# Editing a helical minibinder against a Sce7726 family protein

A tryptophan on a target helix offers its broad indole ring at the centre of this binding site, with nonpolar side chains on one side and charged ones around the rim. The target is a Sce7726 family protein from Gammaproteobacteria, possibly a single domain of it, and the binder has 87 residues. Every structure and outcome here is a computed prediction, not a measurement.

Target sequence: MNDPDIRQLLISRLGKRKSFANERLLEEVALQNGVIRADVVYCSNKLECFEIKSHNDSLKRLVSQGWQYEQSFDLVTLVCATKHLSPALDMIPEWWGLIEVTKSGALKSIRRAKSNPNISISGMVDALTNDESKQFLTSIGHGTGISRLSHSQLRTKIQEVATIASLRQWILNTLPKRKATWKPSIRSRLAQELQLVY

Starting binder: MEEFKKELKKDKKFKKLRRFFRKDYEDYLKDLEKQGLSKEEKKRFEKKILFFILRILAQSNPEAQEYLKKMGFEDEEFRKFSKVIFE

This is the structural model for those sequences.
């Protein structure tokens, strides 16, 4: 079963939630100014990340992607083909959820995600574009003199003035707006540069 | 710290993960350089990757878990740990 098939199964399962809102489901979410892309993000009352590893995928990037997810999301779940189940358990934190895609093409929950104990303001800012970081600062009354700040400078300022709770709530309300402005050409270029497989 | 480092070097999971993480880490840094990140950003990401690796390894060691909860690493501390991970 390939990545698009697994993605559809996952989205269908999320769609069965009582409170599901399609506008809060995002795919191919850019992080670290486009260096990393999260497969599926769902903005419930928590920032939920789902990483997909199909039968044809390698676990090679799981570590490099996982550290960013650990900093940025409230819940992280790995959705993987059976062959990856055992090696993934050695490579993911115990608080991550794990869903097996069975040989029959069903989703089997191995364990549920727990609340991320390591989430941080700096990691959450890394999930934002520079424009989004500026919008956040403006929304909380800290918009003066920030137009030319670098990503690093914006992160430092946000760390000085925000709480995790205030930033989480803002991201939950703002990240879905990317869906309305996402362009296929940007996604295609990033996929080529990062050698992502869809 | 020194006792924790000694335990890490003997851990079979650490040895297996170290080899895999080194290659993944090196490839990731090359991707970051293509994005034009500053030296400060690369150093920050190196620290975050090290914390991620250490948290995975510490999952079976309650003493190490407590140490990592208290850890606020200065650059010198991270330099010492990077030798354990990548050398």
């Amino acid at each position: 079963m390939n990545d698009p098939d697994i993605r559809q199964l996952l989205i269908s399962r999320l769609g069965k939630r009582k409170s599901f809102a399609n506008e809060r489901l995002l795919e191919e979410v850019a992080l670290q100014n486009g260096v990393i892309r999260a497969d599926v993000v769902y903005c419930s009352n928590k920032l939920e990340c789902f990483e997909i590893k199909s039968h044809n995928d390698s676990l090679k990037r799981l570590v490099s992607q996982g550290w960013q997810y650990e900093q940025s999301f409230d819940l992280v779940t790995l959705v993987c083909a059976t062959k990856h189940l055992s090696p993934a358990l050695d490579m993911i934190p115990e608080w991550w959820g794990l869903i097996e895609v069975t040989k029959s093409g069903a989703l089997k929950s191995i364990r549920r995600a727990k609340s991320n104990p390591n989430i941080s303001i700096s990691g959450m800012v890394d999930a934002l574009t520079n424009d989004e970081s500026k919008q956040f600062l403006t929304s909380i009354g800290h918009g003066t003199g920030i137009s030319r700040l670098s990503h690093s400078q914006l992160r430092t300022k946000i760390q000085e003035v925000a709480t995790i709770a205030s930033l989480r709530q803002w991201i939950l309300n703002t990240l879905p707006k990317r869906k309305a402005t996402w362009k296929p050409s940007i996604r295609s270029r990033l996929a080529q540069e990062l050698q992502l497989v869809y | 710290m020194e006792e924790f480092k000694k335990e890490l070097k003997k851990d079979k999971k650490f040895k297996k993960l170290r080899r895999f993480f080194r290659k993944d880490y090196e490839d990731y840094l090359k991707d970051l350089e293509k994005q034009g990140l500053s030296k400060e950003e690369k150093k920050r990401f190196e620290k975050k990757i090290l914390f991620f690796i250490l948290r995975i390894l510490a999952q079976s060691n309650p003493e190490a878990q407590e140490y990592l909860k208290k850890m606020g690493f200065e650059d010198e501390e991270f330099r010492k740990f990077s030798k354990v991970i990548f050398e």

The binder lays its second and third helices across that tryptophan, Trp67, and the neighbouring target residues Val63 and Pro93. Each candidate is made from the best design so far, called the parent, and compared with it.

## R22K + Q35R + F52Y

Binder Arg22 has no steady contact, Gln35 rests on target Val35, and Phe52 lies against target Val63, Gly66, Trp67, Glu70 and Pro93. The candidate comes out ahead in the prediction and becomes the parent. Tyr52 keeps the same neighbours while adding a hydroxyl, Arg35 grazes target Gln32 and Val35, and Lys22 makes no lasting contact. The gain cannot be assigned to any one edit.

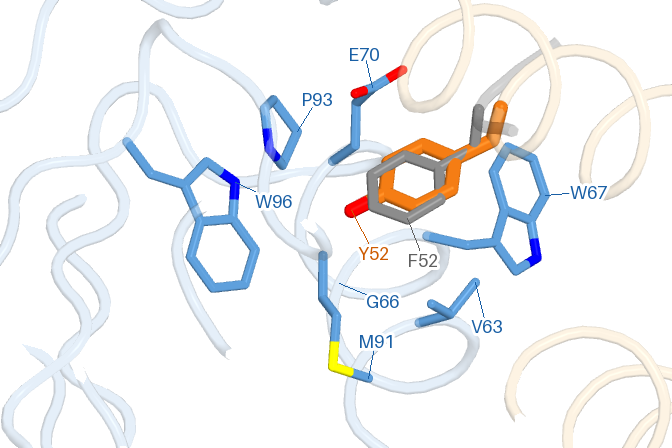
F52Y beside target Val63, Trp67, Glu70 and Pro93, with the old side chain gray, the new one orange and target residues blue. In every panel, a dashed line is a polar contact in that particular model; the discussion ignores those that don't recur across predictions.

## I53L

Ile53, on the binder's third helix, touches target Val63. With leucine, predicted binding is weaker. Leu53 still reaches Val63, but binder Asp24 loses a hydrogen bond to that residue's backbone. The altered branching may shift how the helices sit.

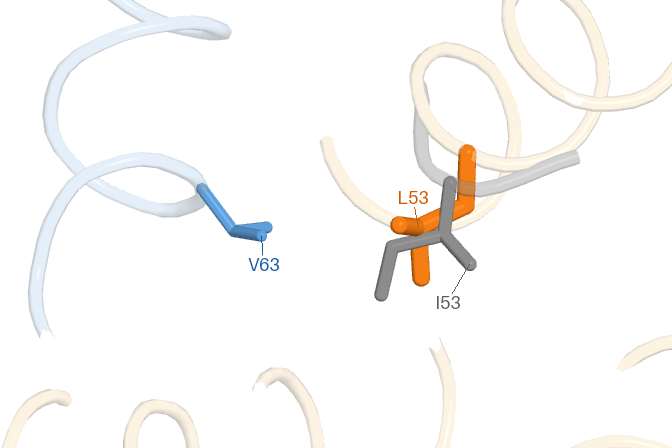
I53L next to target Val63.

## D24P + Y52E + R55K

Binder Asp24 hydrogen-bonds to target Val63 and Ser64, Tyr52 covers the patch around target Trp67, and Arg55 pairs with target Glu70. This candidate ranks far worse, with no reliable docked arrangement. Proline could distort the second helix, and glutamate would bring negative charge near Glu70, but these effects are not separated.

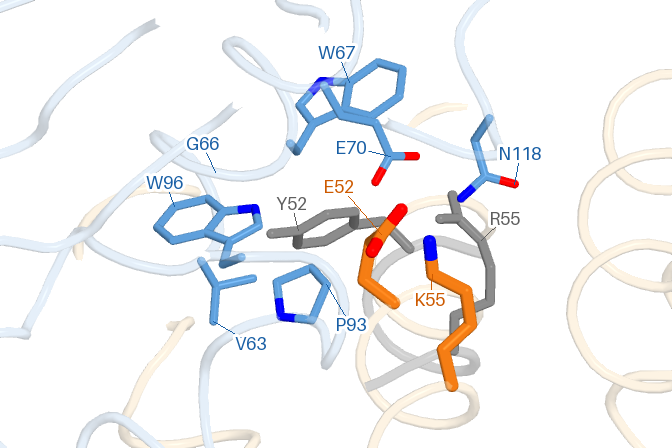
Y52E and R55K overlaid on the parent's pose near target Val63, Trp67, Glu70 and Pro93.

## L29I + I49M + Y52F

In the binder, Leu29 has no regular partner, Ile49 meets target Ser64 and Trp67, and Tyr52 fills the central patch. Predicted binding is essentially unchanged, and the parent stays. Met49 also reaches target Val63, Phe52 keeps the tyrosine's contacts, and Ile29 remains unengaged. The hydroxyl at 52 appears dispensable in this combination.

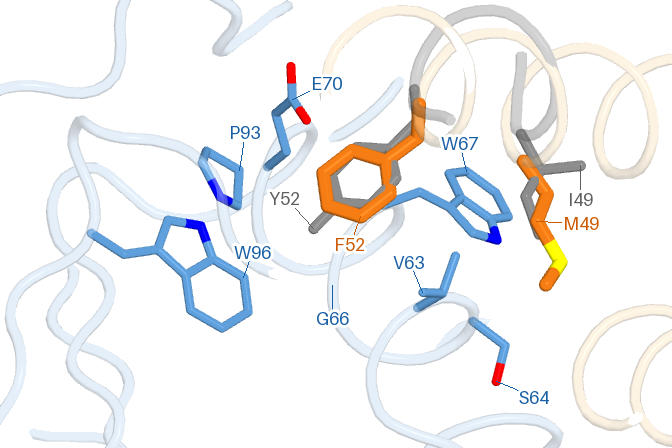
Y52F and I49M around target Val63, Ser64, Trp67 and Pro93.

## F45K

Binder Phe45 leans on target Trp67 and Asp126. The lysine version ranks about level and is not kept. Lys45 forms a salt bridge with Asp126 while binder Lys48 loses its own, so one charge pair may simply replace another.

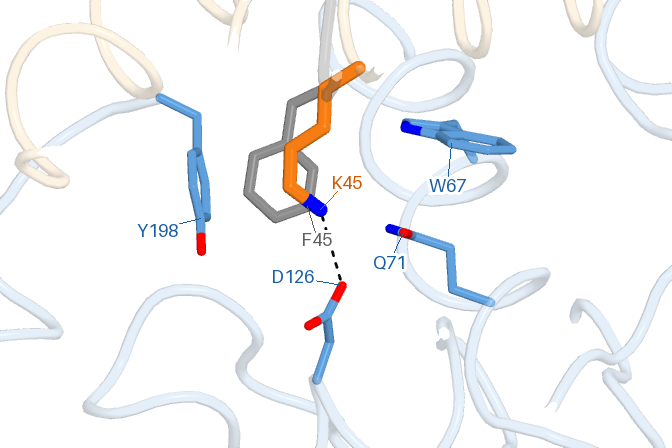
F45K near target Trp67, Gln71 and Asp126.

## Y28F + Y52D + I53L

Binder Tyr28 contacts target Ser64, Trp67 and Gln68, while Tyr52 and Ile53 share target Val63. Together the edits are predicted to impair binding severely, and no dependable pose emerges. A short, charged aspartate seems a poor substitute for the ring at 52, although I53L already carries a cost alone.

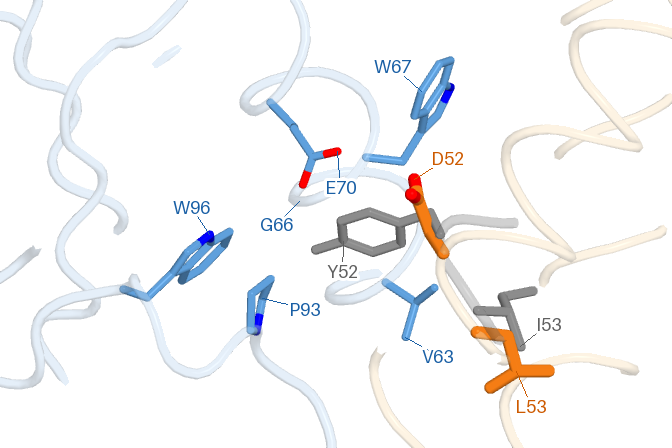
Y52D and I53L superimposed on the parent's pose beside target Val63, Trp67 and Glu70.

## R55L

Binder Arg55 forms a salt bridge with target Glu70. Leucine here comes out behind in the prediction. It nestles against target Glu70 and Pro93 but cannot pair with the carboxylate, which suggests that nonpolar contact does not repay the lost charge.

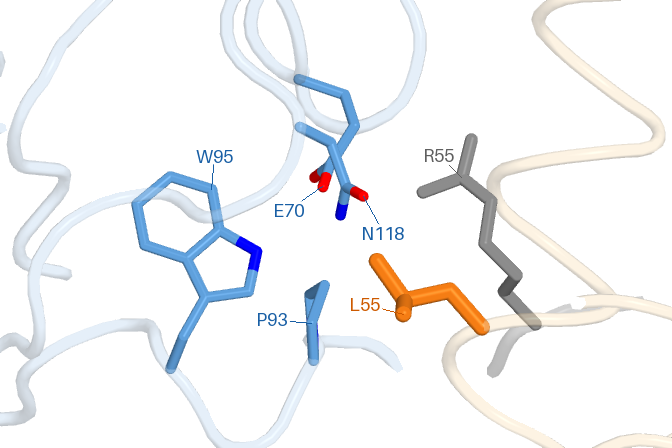
R55L beside target Glu70 and Pro93.

## Y52M + R55T + Q59Y

Along the binder's third helix, Tyr52 covers the central patch, Arg55 holds target Glu70, and Gln59 hydrogen-bonds to the backbone of target Ile92 and Glu94. The candidate ranks worse. The binder docks differently: Met52 retains only target Val63, Thr55 meets Val63, Leu196 and the Trp67 backbone, and Tyr59 settles on Gly66, Trp67 and Pro93. The new ring takes over part of the old one's site, apparently without making up for the losses.

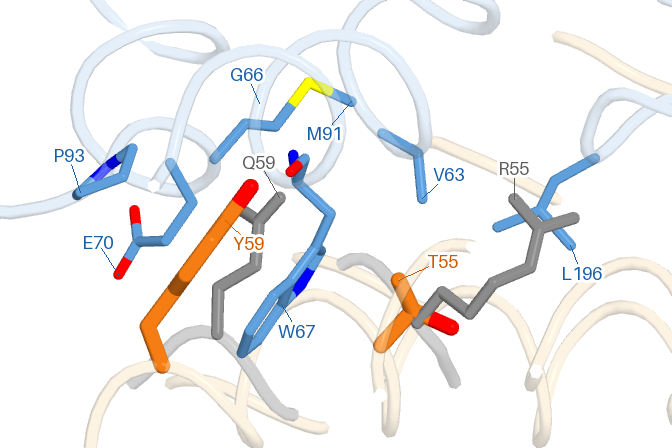
Q59Y and R55T near target Val63, Trp67, Pro93 and Leu196, with the parent laid onto the new pose.

## D24M

From the second helix, binder Asp24 touches target Arg61 and hydrogen-bonds to the Val63 and Ser64 backbone and to the Ser64 side chain. Methionine is predicted to diminish binding. It finds nonpolar company in target Leu62, Val63 and Met91, but the hydrogen bonds disappear. A small carboxylate probably suits the exposed backbone at this helix start better.

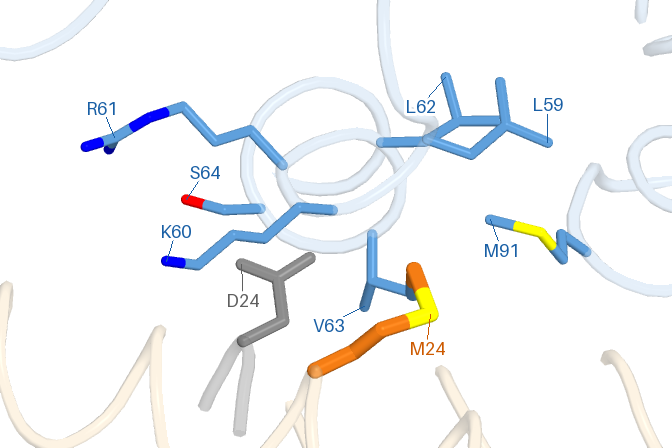
D24M among target Arg61, Leu62, Val63, Ser64 and Met91.

## K48R + I49M + Q59N

Binder Lys48 lies along target Trp67 and pairs with Asp126, Ile49 also touches Trp67, and Gln59 bonds to the target backbone around Pro93. Predicted binding is much weaker, and the binder's placement becomes uncertain. Since Met49 was tolerated in another combination, suspicion falls on the bulkier head of Arg48 or the shorter reach of Asn59.

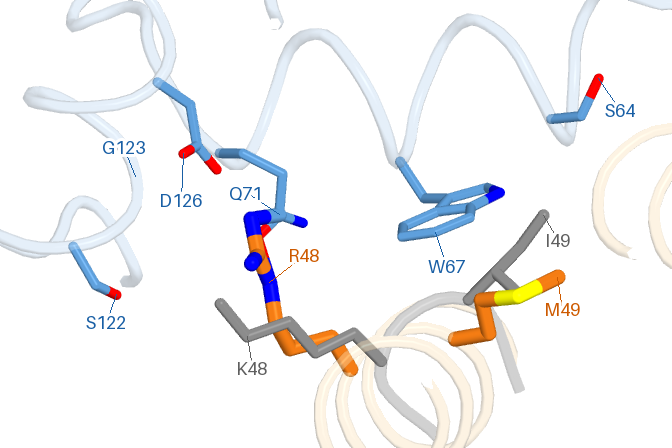
K48R and I49M near target Ser64, Trp67 and Asp126.

## I49W + R55H + Q59I

Binder Ile49 sits against target Ser64 and Trp67, while Arg55 and Gln59 make polar links to target Glu70 and the loop around Pro93. The candidate falls far behind in the prediction, without a trustworthy pose. Tryptophan may crowd Trp67, histidine is short and mostly neutral, and isoleucine's side chain cannot hydrogen-bond. Any of these could contribute.

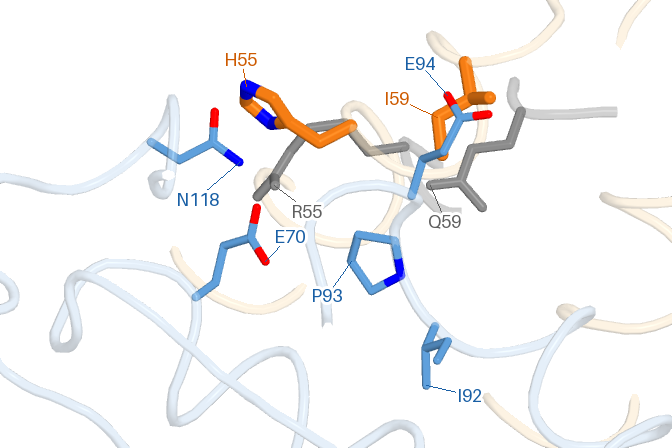
Q59I and R55H near target Glu70, Ile92, Pro93 and Glu94.

## Y28F + R35W + E41Q

Binder Tyr28 spans target Ser64, Trp67 and Gln68, Arg35 brushes target Gln32 and Val35, and Glu41 pairs with target Arg155. The combination ranks much worse. Phe28 loses Gln68, Trp35 rests on Val35, and Gln41 has no steady partner. Losing the Arg155 salt bridge is a plausible cause, though it is not tested alone.

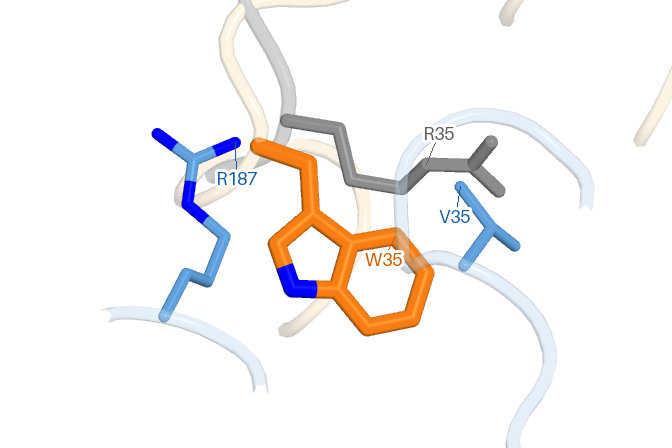
R35W near target Val35 and Arg187, with the parent overlaid on the new pose.

## D27R + Y52A + R55L

Binder Asp27 just reaches target Arg61, Tyr52 covers the central patch, and Arg55 pairs with target Glu70. Predicted binding is far weaker, and no convincing complex forms. Alanine would leave the patch largely bare, Arg27 could repel Arg61, and R55L is already unfavourable by itself.

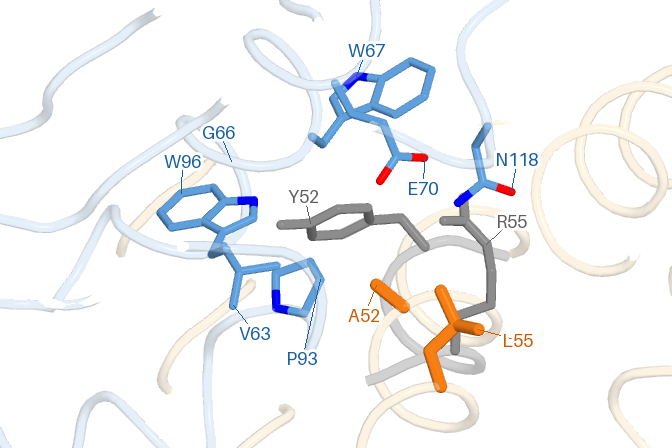
Y52A and R55L placed on the parent's pose near target Val63, Trp67, Glu70 and Pro93.

## R35F

Binder Arg35 makes only glancing contact with target Gln32 and Val35. Phenylalanine leaves the ranking about where it was, so the parent stands. The ring lies against target Gln32 and Asn33, and this edge position seems able to accept quite different chemistry.

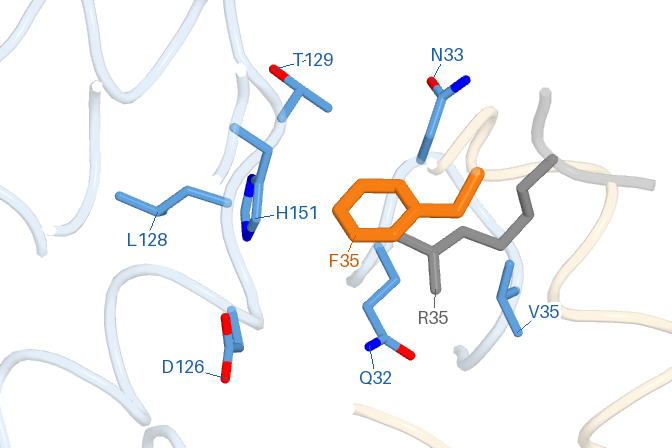
R35F near target Gln32, Asn33 and Val35, with the parent superimposed on the new pose.

## D31E + I49L + Y52F

Binder Asp31 pairs with target Arg61, Ile49 touches target Ser64 and Trp67, and Tyr52 occupies the central patch. These edits are predicted to impair binding. Glu31 loses the salt bridge and only skims target Val35, Leu49 keeps just Trp67, and Phe52 preserves the ring's contacts. That points tentatively to position 31 or 49.

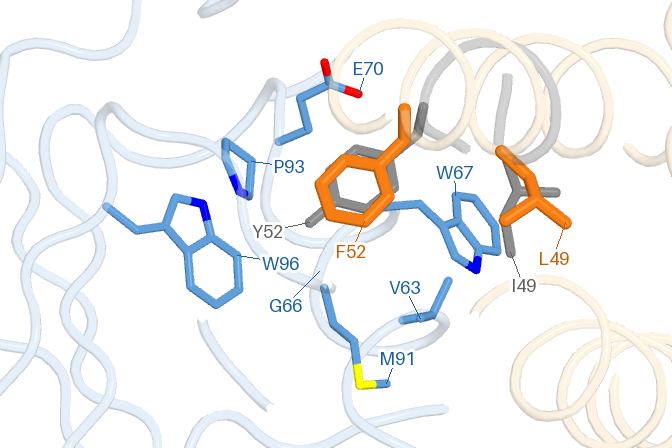
Y52F and I49L beside target Val63, Trp67, Glu70 and Pro93.

## K48F

Binder Lys48 runs along target Trp67 and ends in a salt bridge with Asp126. This single edit ranks far worse and leaves no credible pose. Lysine offers a slim hydrocarbon stem to the indole and a charge to the aspartate. A rigid, neutral ring likely cannot fill both roles.

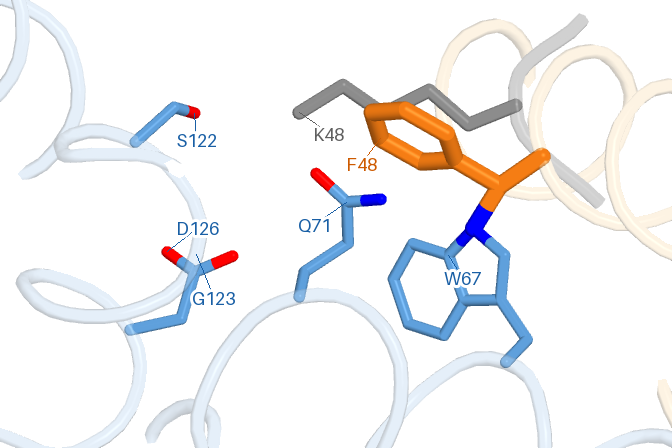
K48F near target Trp67, Ser122 and Asp126.

## F20I

Phe20, on the binder's second helix, has no steady target contact in the parent. Isoleucine is predicted to boost binding, and the edit is kept. Ile20 lightly touches target Lys60 and Met91. Binder Asp24 gains a salt bridge with target Arg61, while Gln59 loses its packing against target Pro93 and Glu94. The smaller side chain may let the helix settle, but the contacts do not clearly explain the gain.

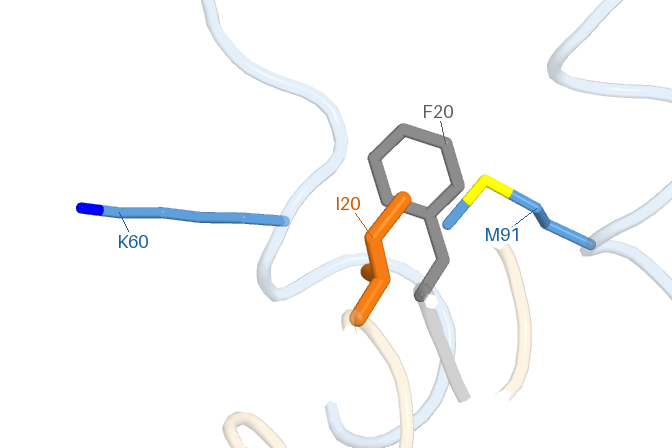
F20I beside target Lys60 and Met91.

## The resulting design

The best design carries F20I + R22K + Q35R + F52Y. It ranks far better than the start, and its interface is predicted with confidence.

Final binder: MEEFKKELKKDKKFKKLRRIFKKDYEDYLKDLEKRGLSKEEKKRFEKKILFYILRILAQSNPEAQEYLKKMGFEDEEFRKFSKVIFE

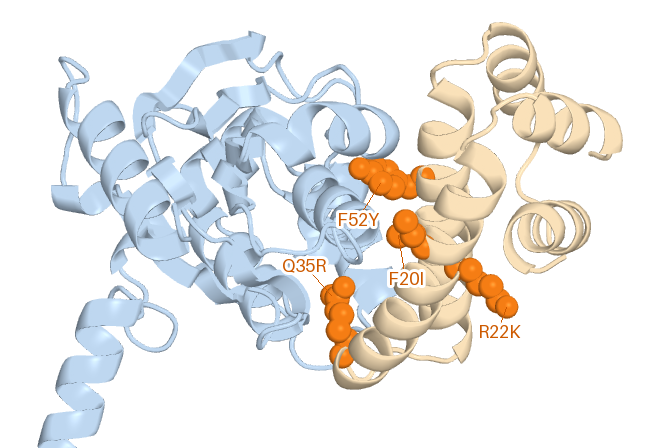
The whole final complex, with the target pale blue, the binder pale orange and side chains that differ from the start as orange spheres.

## What this target wants from a binder

The predictions favor an aromatic ring, tyrosine or phenylalanine, at binder position 52, covering target Val63, Gly66, Trp67 and Pro93. Every candidate with an acidic, small or flexible residue there ranks lower, though each carries other edits too. Binder Tyr28 and Ile49 flank Trp67, and Ile56 covers target Met91 and Pro93. Isoleucine is preferred over leucine at binder position 53 and over phenylalanine at 20.

Around this core, the predictions favor well-matched polar side chains. Single edits support binder Lys48 between target Trp67 and Asp126, Arg55 opposite target Glu70, and Asp24 against the backbone of target Val63 and Ser64. With less direct evidence, they also favor keeping binder Asp31 near target Arg61, Glu41 near target Arg155, and Gln59 by the backbone of target Ile92. Binder positions 35 and 45 allow more freedom.

The main change to avoid is trading a well-placed salt bridge or hydrogen bond for nonpolar bulk, which weakens predicted binding at binder positions 24, 48 and 55.